Side-chain changes in a minibinder against Cas2

Our starting design was a helical minibinder of 92 residues, modelled with its first, third and fourth helices against the CRISPR-associated endoribonuclease Cas2 from Thermoprotei.

The target sequence: MIVIVAYDISDEDRRGRLRRYLRRLGLARVNRSVYAGPGTATTAELVAERAKEIVEEGDSVFVIVVREDEYQRAHVFDGRDYYIVSERKYEVY

The starting binder: SEAERRLAEGRRLFQRTVARAQAQIEYAEALGTEKGRTFVRDFRAAIRRYRESDLPYDTKIAALQYAIVKTMDSLGESPESAAIDAHEESVR

In silico complex, binder last:
Amino acid sequence: MIVIVAYDISDEDRRGRLRRYLRRLGLARVNRSVYAGPGTATTAELVAERAKEIVEEGDSVFVIVVREDEYQRAHVFDGRDYYIVSERKYEVY
Amino acid sequence: SEAERRLAEGRRLFQRTVARAQAQIEYAEALGTEKGRTFVRDFRAAIRRYRESDLPYDTKIAALQYAIVKTMDSLGESPESAAIDAHEESVR
């Protein structure tokens, strides 16, 4: 399974705390406010528990678990580039 | 078969989880402290146990992730992690 975490946190210190936690879980940055990587419903629960310690009024954190085949079909727009995740044959990862 | 495909996916995702933790293991080893050596020893032993176990790969992934997040706070933030965080803030 793949875990996807999107966040909108206004405070730089609290935002950094969440990012470090997501990296420790082994998630990688997809864009400015989105991390994704291997994980399960248990992983999503770990993120939710940490988010409860970090978020304040006006903040949001969104966590979803998807199948790997669903993630492989994701559309990516990166500046002028457009691709489907599965079409990246030689990922640097 | 479908079962073989699921196992290959699970194994690949488990290996990615271990690989992404490797920088944190290297940081802990470089500290040269008793806490760092204990973490490296215990975590490498945990990786070996999970790799050899019959547990589902999803269970192994979650267990490894739990172990990392529960222990890394005591070791502090690596310079590599701090540099990544600073960069991510600059492109926010």
């Amino acid at each position: 399974m793949i875990v996807i975490v999107a966040y909108d946190i206004s405070d730089e210190d609290r935002r950094g705390r969440l990012r470090r936690y997501l990296r420790r879980l082994g998630l990688a940055r997809v864009n400015r406010s989105v991390y994704a990587g291997p994980g399960t419903a248990t992983t999503a629960e770990l993120v939710a528990e940490r988010a409860k310690e970090i978020v304040e009024e006006g903040d949001s954190v969104f966590v979803i678990v998807v199948r790997e085949d669903e993630y492989q079909r994701a559309h990516v727009f990166d500046g002028r580039d457009y691709y489907i995740v599965s079409e990246r044959k030689y990922e640097v990862y | 078969s479908e079962a073989e495909r699921r196992l290959a996916e699970g194994r690949r995702l488990f290996q990615r989880t271990v690989a992404r933790a490797q920088a944190q293991i290297e940081y802990a080893e470089a500290l040269g402290t008793e806490k760092g050596r204990t973490f490296v020893r215990d975590f490498r032993a945990a990786i070996r146990r999970y790799r050899e176990s019959d547990l589902p790969y999803d269970t192994k992934i979650a267990a490894l992730q739990y172990a990392i997040v529960k222990t890394m706070d005591s070791l502090g933030e690596s310079p590599e992690s701090a540099a990544i965080d600073a960069h991510e803030e600059s492109v926010r």

Helix 3 ran across target Y21, L25, P38 and T43, helix 1 lay beside target I2, P38 and E68, and helix 4 faced a stretch rich in arginines. Every structure and every effect on binding here was computed, not measured. Each variant was compared with the parent sequence it came from, meaning the best design up to that point.

We began on helix 4 with E88L. The glutamate had formed salt bridges with target R19 and R23 and a hydrogen bond with target Y35. With E88L in place, the binder was predicted to bind far better, and the change was carried forward. The leucine lay against target R23 and R24, its backbone hydrogen-bonding to that R23, while binder D85 gained a salt bridge to target R24. Arginine has a hydrocarbon stem as well as a charge, and leucine probably suited those stems.

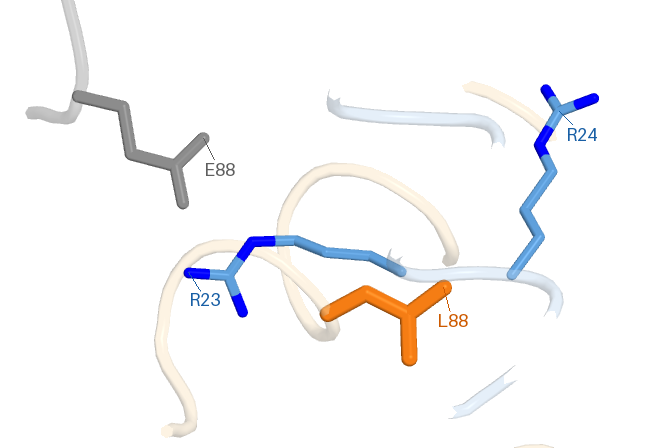
E88L beside target R23 and R24, with the old binder laid onto the new pose, the old side chain gray, the new one orange and target residues blue. The close-ups each come from a single predicted structure, whose polar contacts are dashed; some don't hold up in repeat predictions, and the text doesn't count them.

Next came Q24D on helix 1, where the glutamine only grazed target R23 and R24. The change was computed to be roughly neutral for binding, so the parent sequence stayed. The aspartate found no lasting partner, which suggests that placing an acid near arginines was not enough.

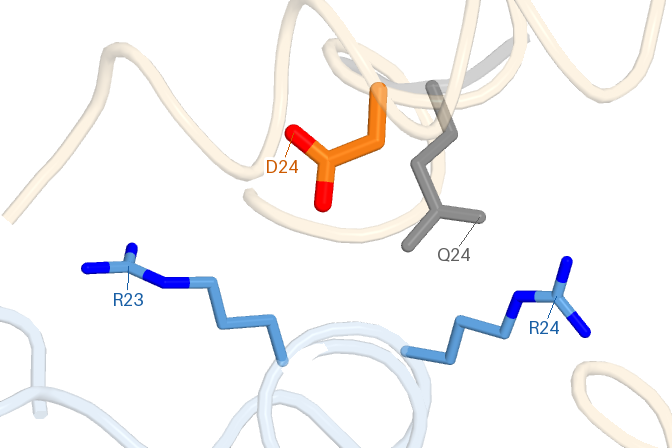
Q24D with target R23 and R24.

In R20N+F43L+R92Q, binder R20 had touched target G26 near the like charge of target R23. Binder F43, on helix 2, had no regular contact, and the terminal R92 lay on target Y90 near target R88. Carrying these changes, the binder formed a stronger predicted interaction than the parent sequence, and all three were kept. N20 still touched target G26, L43 stayed out of contact, and Q92 met target R23. Binder Q24 also gained a hydrogen bond to the backbone of target R24. Less repulsion between positive charges may have helped, though no single change can take the credit.

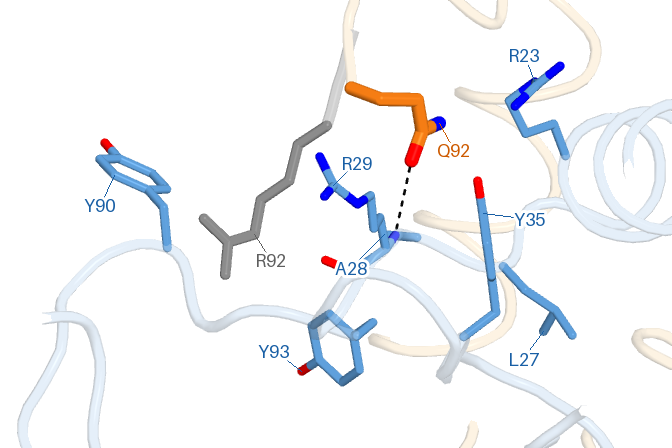
R92Q among target residues including R23, R29 and Y90.

E9R reversed a charge on helix 1, where the glutamate had rested against another acid, target E68. This variant was predicted to bind better and became the parent sequence. The arginine also lay against target E68, and binder D58 gained contact with target M1. No salt bridge appeared at position 9, so relief of repulsion is the likely explanation.

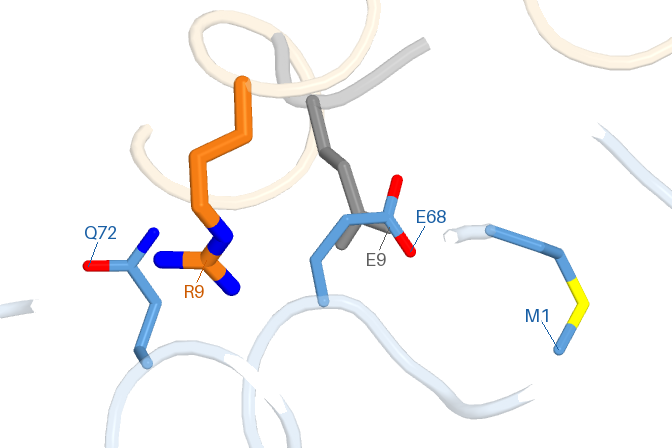
E9R with target M1, E68 and Q72.

N20L+Q65W+V69D reached into the middle of the interface. Binder N20 had hydrogen-bonded to the backbone of target R24. On helix 3, Q65 had hydrogen-bonded to target T43 and the backbone of target L25 and P38, while V69 rested on target Y21 and L25. With these changes, predicted binding was far worse. The binder sat differently, with L20 out of contact, W65 on target Y21 and R24, and D69 paired with target R20. Losing the glutamine's hydrogen bonds may have unseated it, as may putting a charge on a hydrophobic patch.

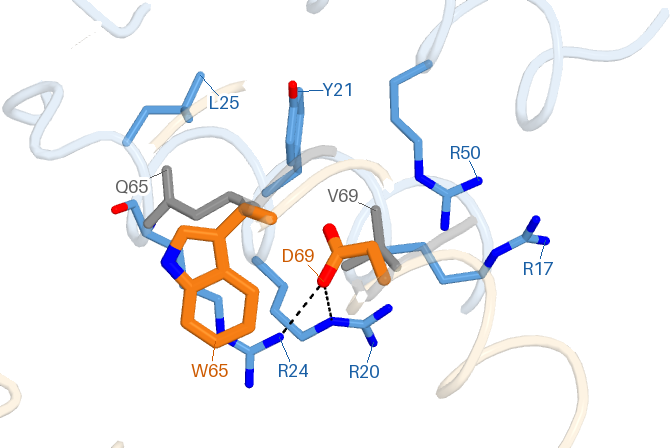
Q65W+V69D near target R20, Y21, R24 and L25, with the old binder laid onto the new pose.

M72D replaced a helix 3 methionine that leaned on target R24. It made little difference to computed binding and was not kept. The aspartate held that contact and formed salt bridges with target R20 and R24, but binder N20 traded its hydrogen bond partner and D58 lost some contact with target M1. Perhaps the gains and losses cancelled.

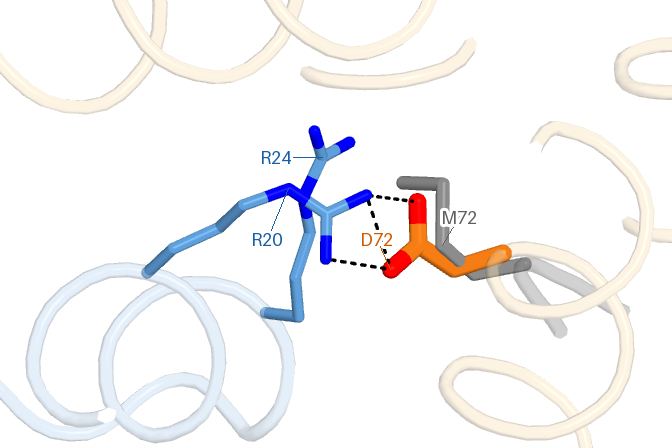
M72D with target R20 and R24.

D85T altered the helix 4 aspartate that touched target R20 and formed a salt bridge with target R24. The modelled interaction was far weaker than that of the parent sequence. Threonine still reached both arginines, but offered target R24 only a hydrogen bond, suggesting that the charge mattered.

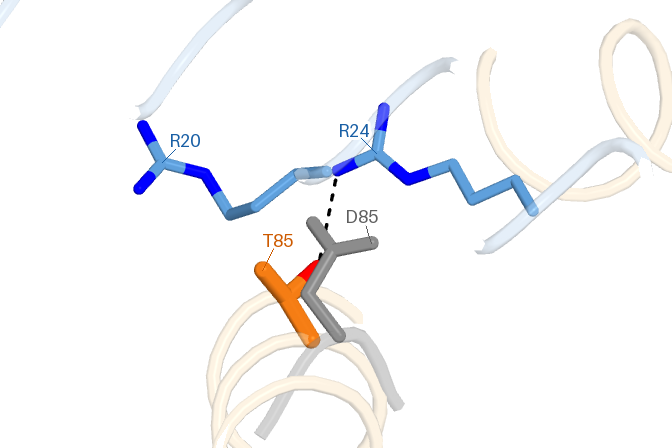
D85T with target R20 and R24.

N20H changed the asparagine that touched target G26 and bonded to the backbone of target R24. The variant was expected to bind about equally well, and the parent sequence stood. Histidine hydrogen-bonded to the backbone of target R23, R24 and G26, apparently filling the same role, while binder Q24 lost its own bond to that stretch.

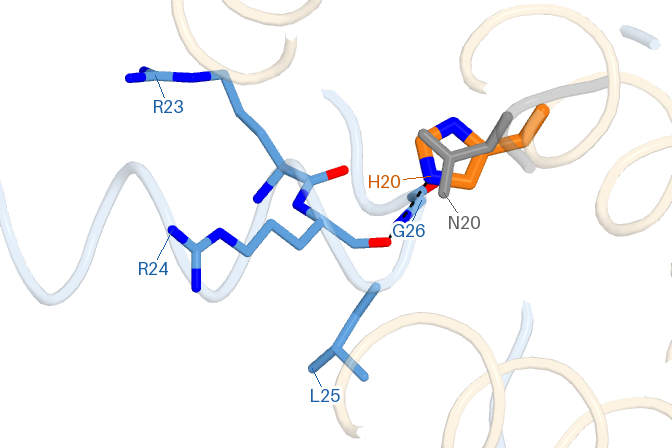
N20H with target R23, R24, L25 and G26.

M72V returned to the methionine lying against target R24. With valine there, the binder was predicted to bind worse. Valine still touched that arginine, although binder D58 lost some contact with target M1. A side chain that branches at its beta carbon may fit this helical site poorly.

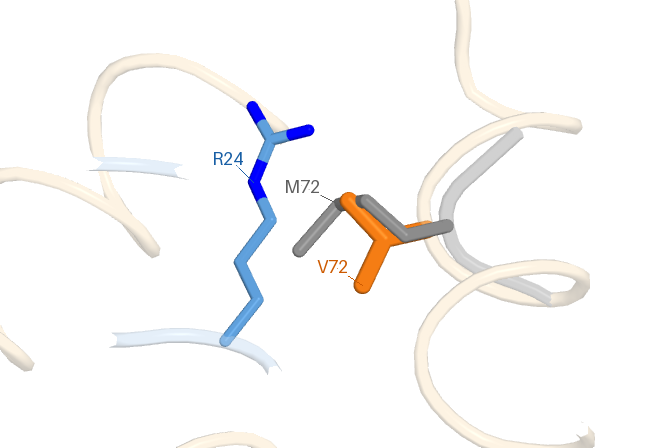
M72V beside target R24.

M72I put isoleucine in place of the same methionine on target R24. This greatly hindered computed binding. The contacts were unchanged and do not explain the loss, though isoleucine shares valine's beta branch, which methionine and aspartate lack.

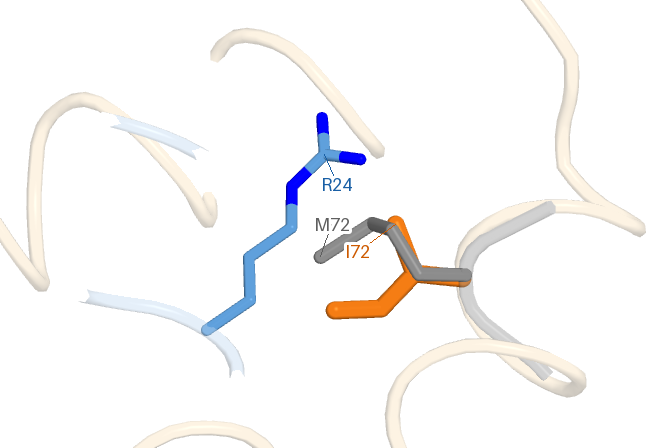
M72I beside target R24.

In Q24E+Q65I+I68E, binder Q24 had bonded to the backbone of target R24, Q65 had bonded to target L25, P38 and T43, and I68 had just brushed target R24. The predicted interaction was far weaker than the parent sequence's, and the pose changed. Binder E24 had no settled partner, binder E68 remained marginal, and I65 lay on target Y21, R24 and L25. Isoleucine's side chain cannot make hydrogen bonds, so suspicion again fell on position 65, although it was not changed alone.

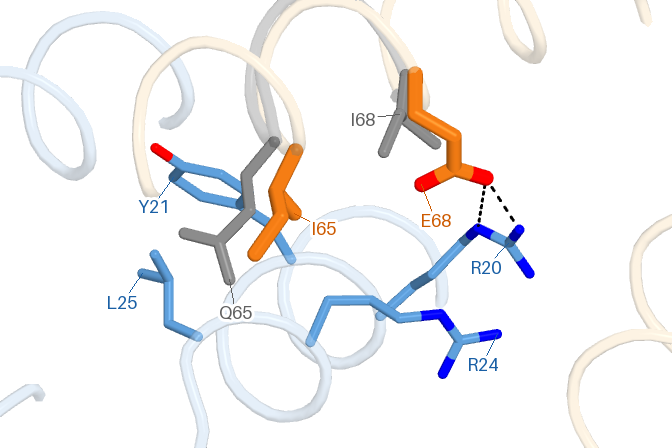
Q65I+I68E near target R20, Y21, R24 and L25, with the old binder laid onto the new pose.

D85Y put an aromatic ring where the aspartate had touched target R20 and paired with target R24. This variant bound far worse in the prediction. Tyrosine lay against both arginines and hydrogen-bonded to target R24. As with threonine, a neutral side chain seemed unable to stand in for the salt bridge.

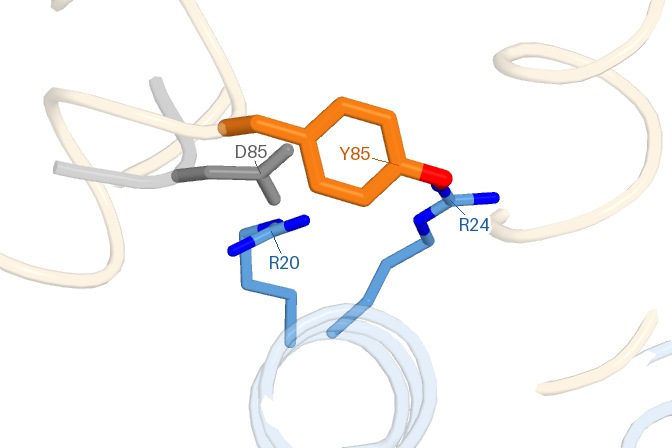
D85Y with target R20 and R24.

R9P+G10Y+R16F all fell on helix 1, where R9 had touched target E68, G10 had no regular partner, and R16 lay on target P38. With these in place, the binder was expected to bind far worse. F16 spread over target G26, P38 and Y93, but Y10 only skimmed target M1, P9 lost contact, and binder L13 left target I2 and E68. Proline, which lacks a backbone amide hydrogen, may have disturbed the helix.

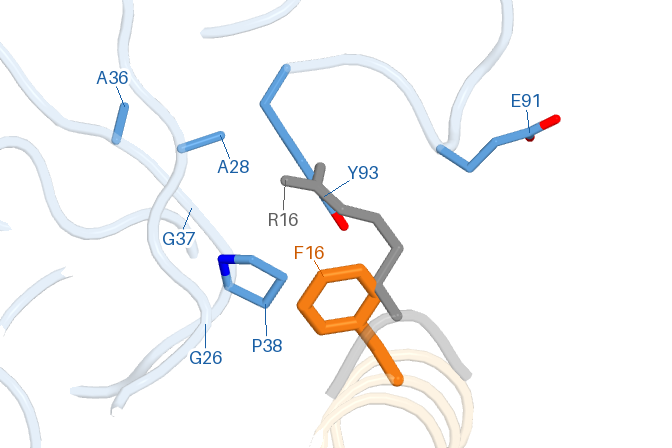
R16F among target residues including G26, P38 and Y93.

In L13V+D85E+V91L, binder L13 had nestled against target I2, P38 and E68, D85 had paired with target R24, and V91 had no lasting contact. The combination severely hindered predicted binding. The binder could not be placed reliably, so there were no new contacts to interpret.

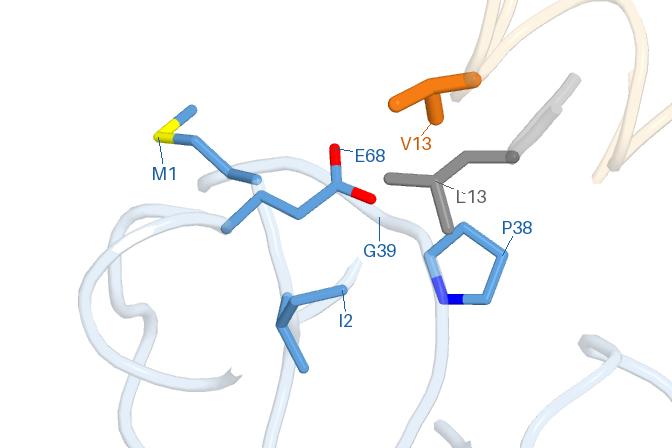
L13V with target M1, I2, P38 and E68.

I61M+L88S+E89V changed binder I61, which rested on target P38, L88, which covered target R23 and R24, and E89, which formed a salt bridge with target R23. The computed interaction was far weaker than that of the parent sequence. M61 touched target P38 and G39, but S88 and V89 both fell out of contact. The loosened hold of helix 4 seems the likeliest cause.

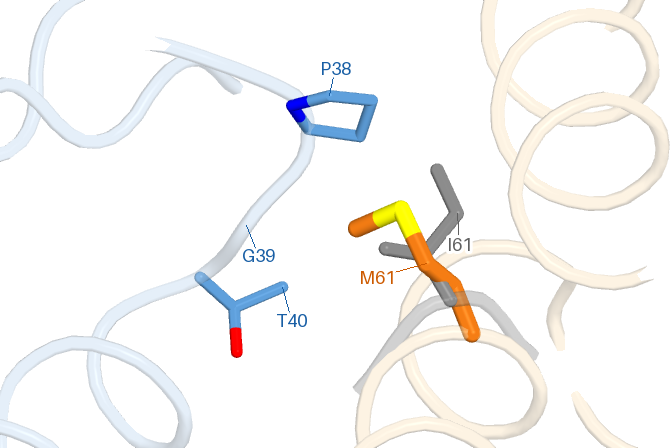
I61M with target P38, G39 and T40.

N20L was then made alone, replacing the asparagine beside target G26 that bonded to the backbone of target R24. The variant was predicted to bind worse. Leucine still touched target G26, but the hydrogen bond went, as did the one from binder Q24. Taken with histidine's result, this suggests that the site favored a side chain that bonded to the target backbone.

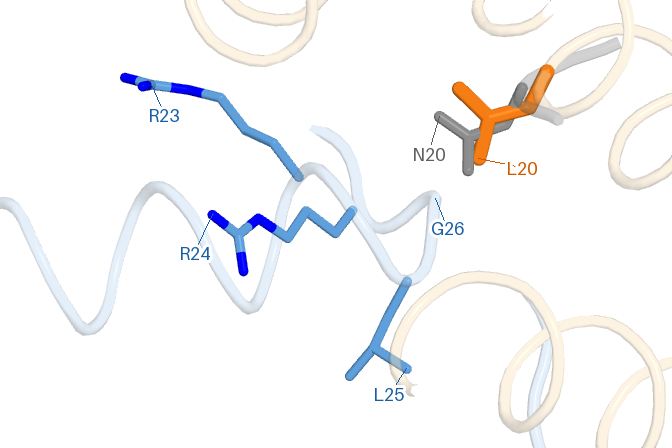
N20L with target R23, R24, L25 and G26.

R16V shortened the helix 1 residue lying on target P38. With it, modelled binding was about the same, and the parent sequence was retained. Valine touched target P38 and Y93, so the arginine's charge appeared dispensable.

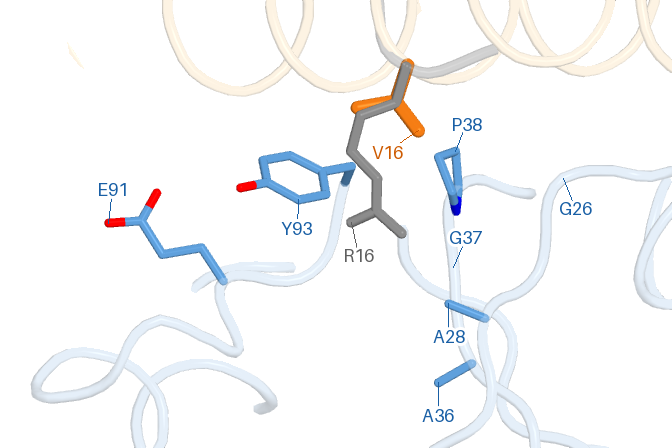
R16V among target residues including P38 and Y93.

L13V+Q24V+V91L changed binder L13, which sat on target I2, P38 and E68, binder Q24, which bonded to the backbone of target R24, and the unengaged V91. Together they hindered predicted binding. V13 reached only target P38, V24 and L91 had no stable partners, and binder N20 lost its hold. The shorter side chains probably loosened helix 1. The earlier variant sharing L13V+V91L had suffered more, which hints that its D85E was harmful despite keeping the charge.

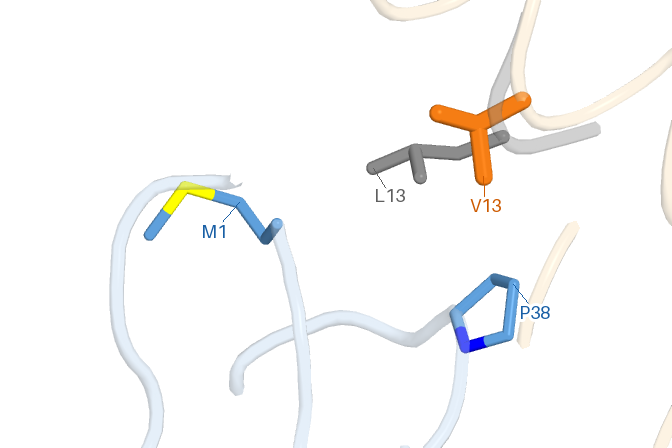
L13V near target M1 and P38, with the old binder laid onto the new pose.

L13Y+N20Y+A62Y placed tyrosines where binder L13 had met target I2, P38 and E68, N20 had met target R24 and G26, and A62 had met target T42. The predicted interaction was far weaker than the parent sequence's. Y13 and Y62 kept the same neighbours, while Y20 lay on target R23 and G26 without the backbone hydrogen bond. Binder Q24 and D58 lost their bonds to the target backbone too, so the added bulk may have prevented a close fit.

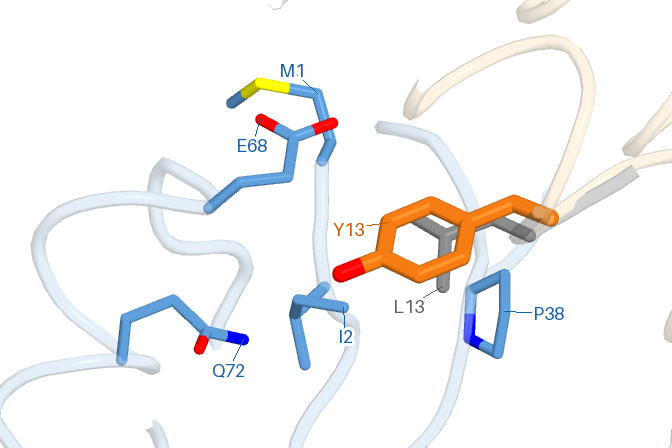
L13Y with target I2, P38 and E68.

The best design overall carried E9R+R20N+F43L+E88L+R92Q. It was predicted to bind far better than the start, with a confidently modelled interface.

Its sequence: SEAERRLARGRRLFQRTVANAQAQIEYAEALGTEKGRTFVRDLRAAIRRYRESDLPYDTKIAALQYAIVKTMDSLGESPESAAIDAHLESVQ

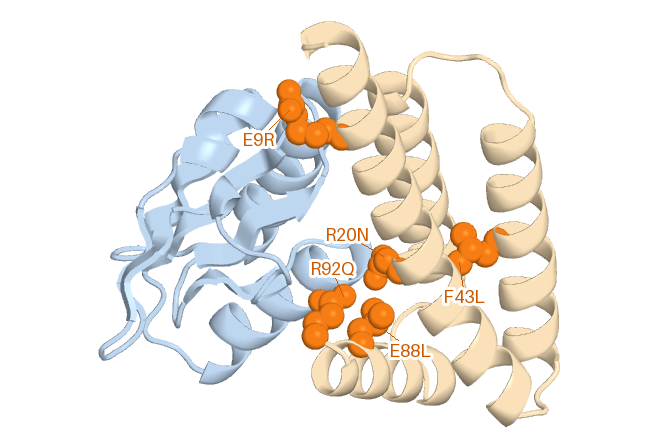
The whole final complex, with the target pale blue, the binder pale orange and the side chains that differ from the start as orange spheres.

So what did this target want from a binder? On helix 4, the predictions favored meeting the target's arginines with both charge and hydrocarbon: aspartate at 85 to pair with target R24, leucine at 88 against target R23 and R24, and perhaps glutamate at 89. On helix 1, they favored arginine over glutamate at 9, beside target E68, and asparagine or histidine at 20 to bond with the target backbone. Combined changes pointed, less directly, to keeping the hydrogen bonds of binder Q65 and the hydrophobic fit of L13 and V69. Binder positions 16 and 24 each tolerated a substitution.

The predictions argued against neutral replacements at binder position 85, beta-branched residues at 72 and leucine at 20. More tentatively, they also argued against proline in helix 1 and against crowding the interface with several aromatic rings at once.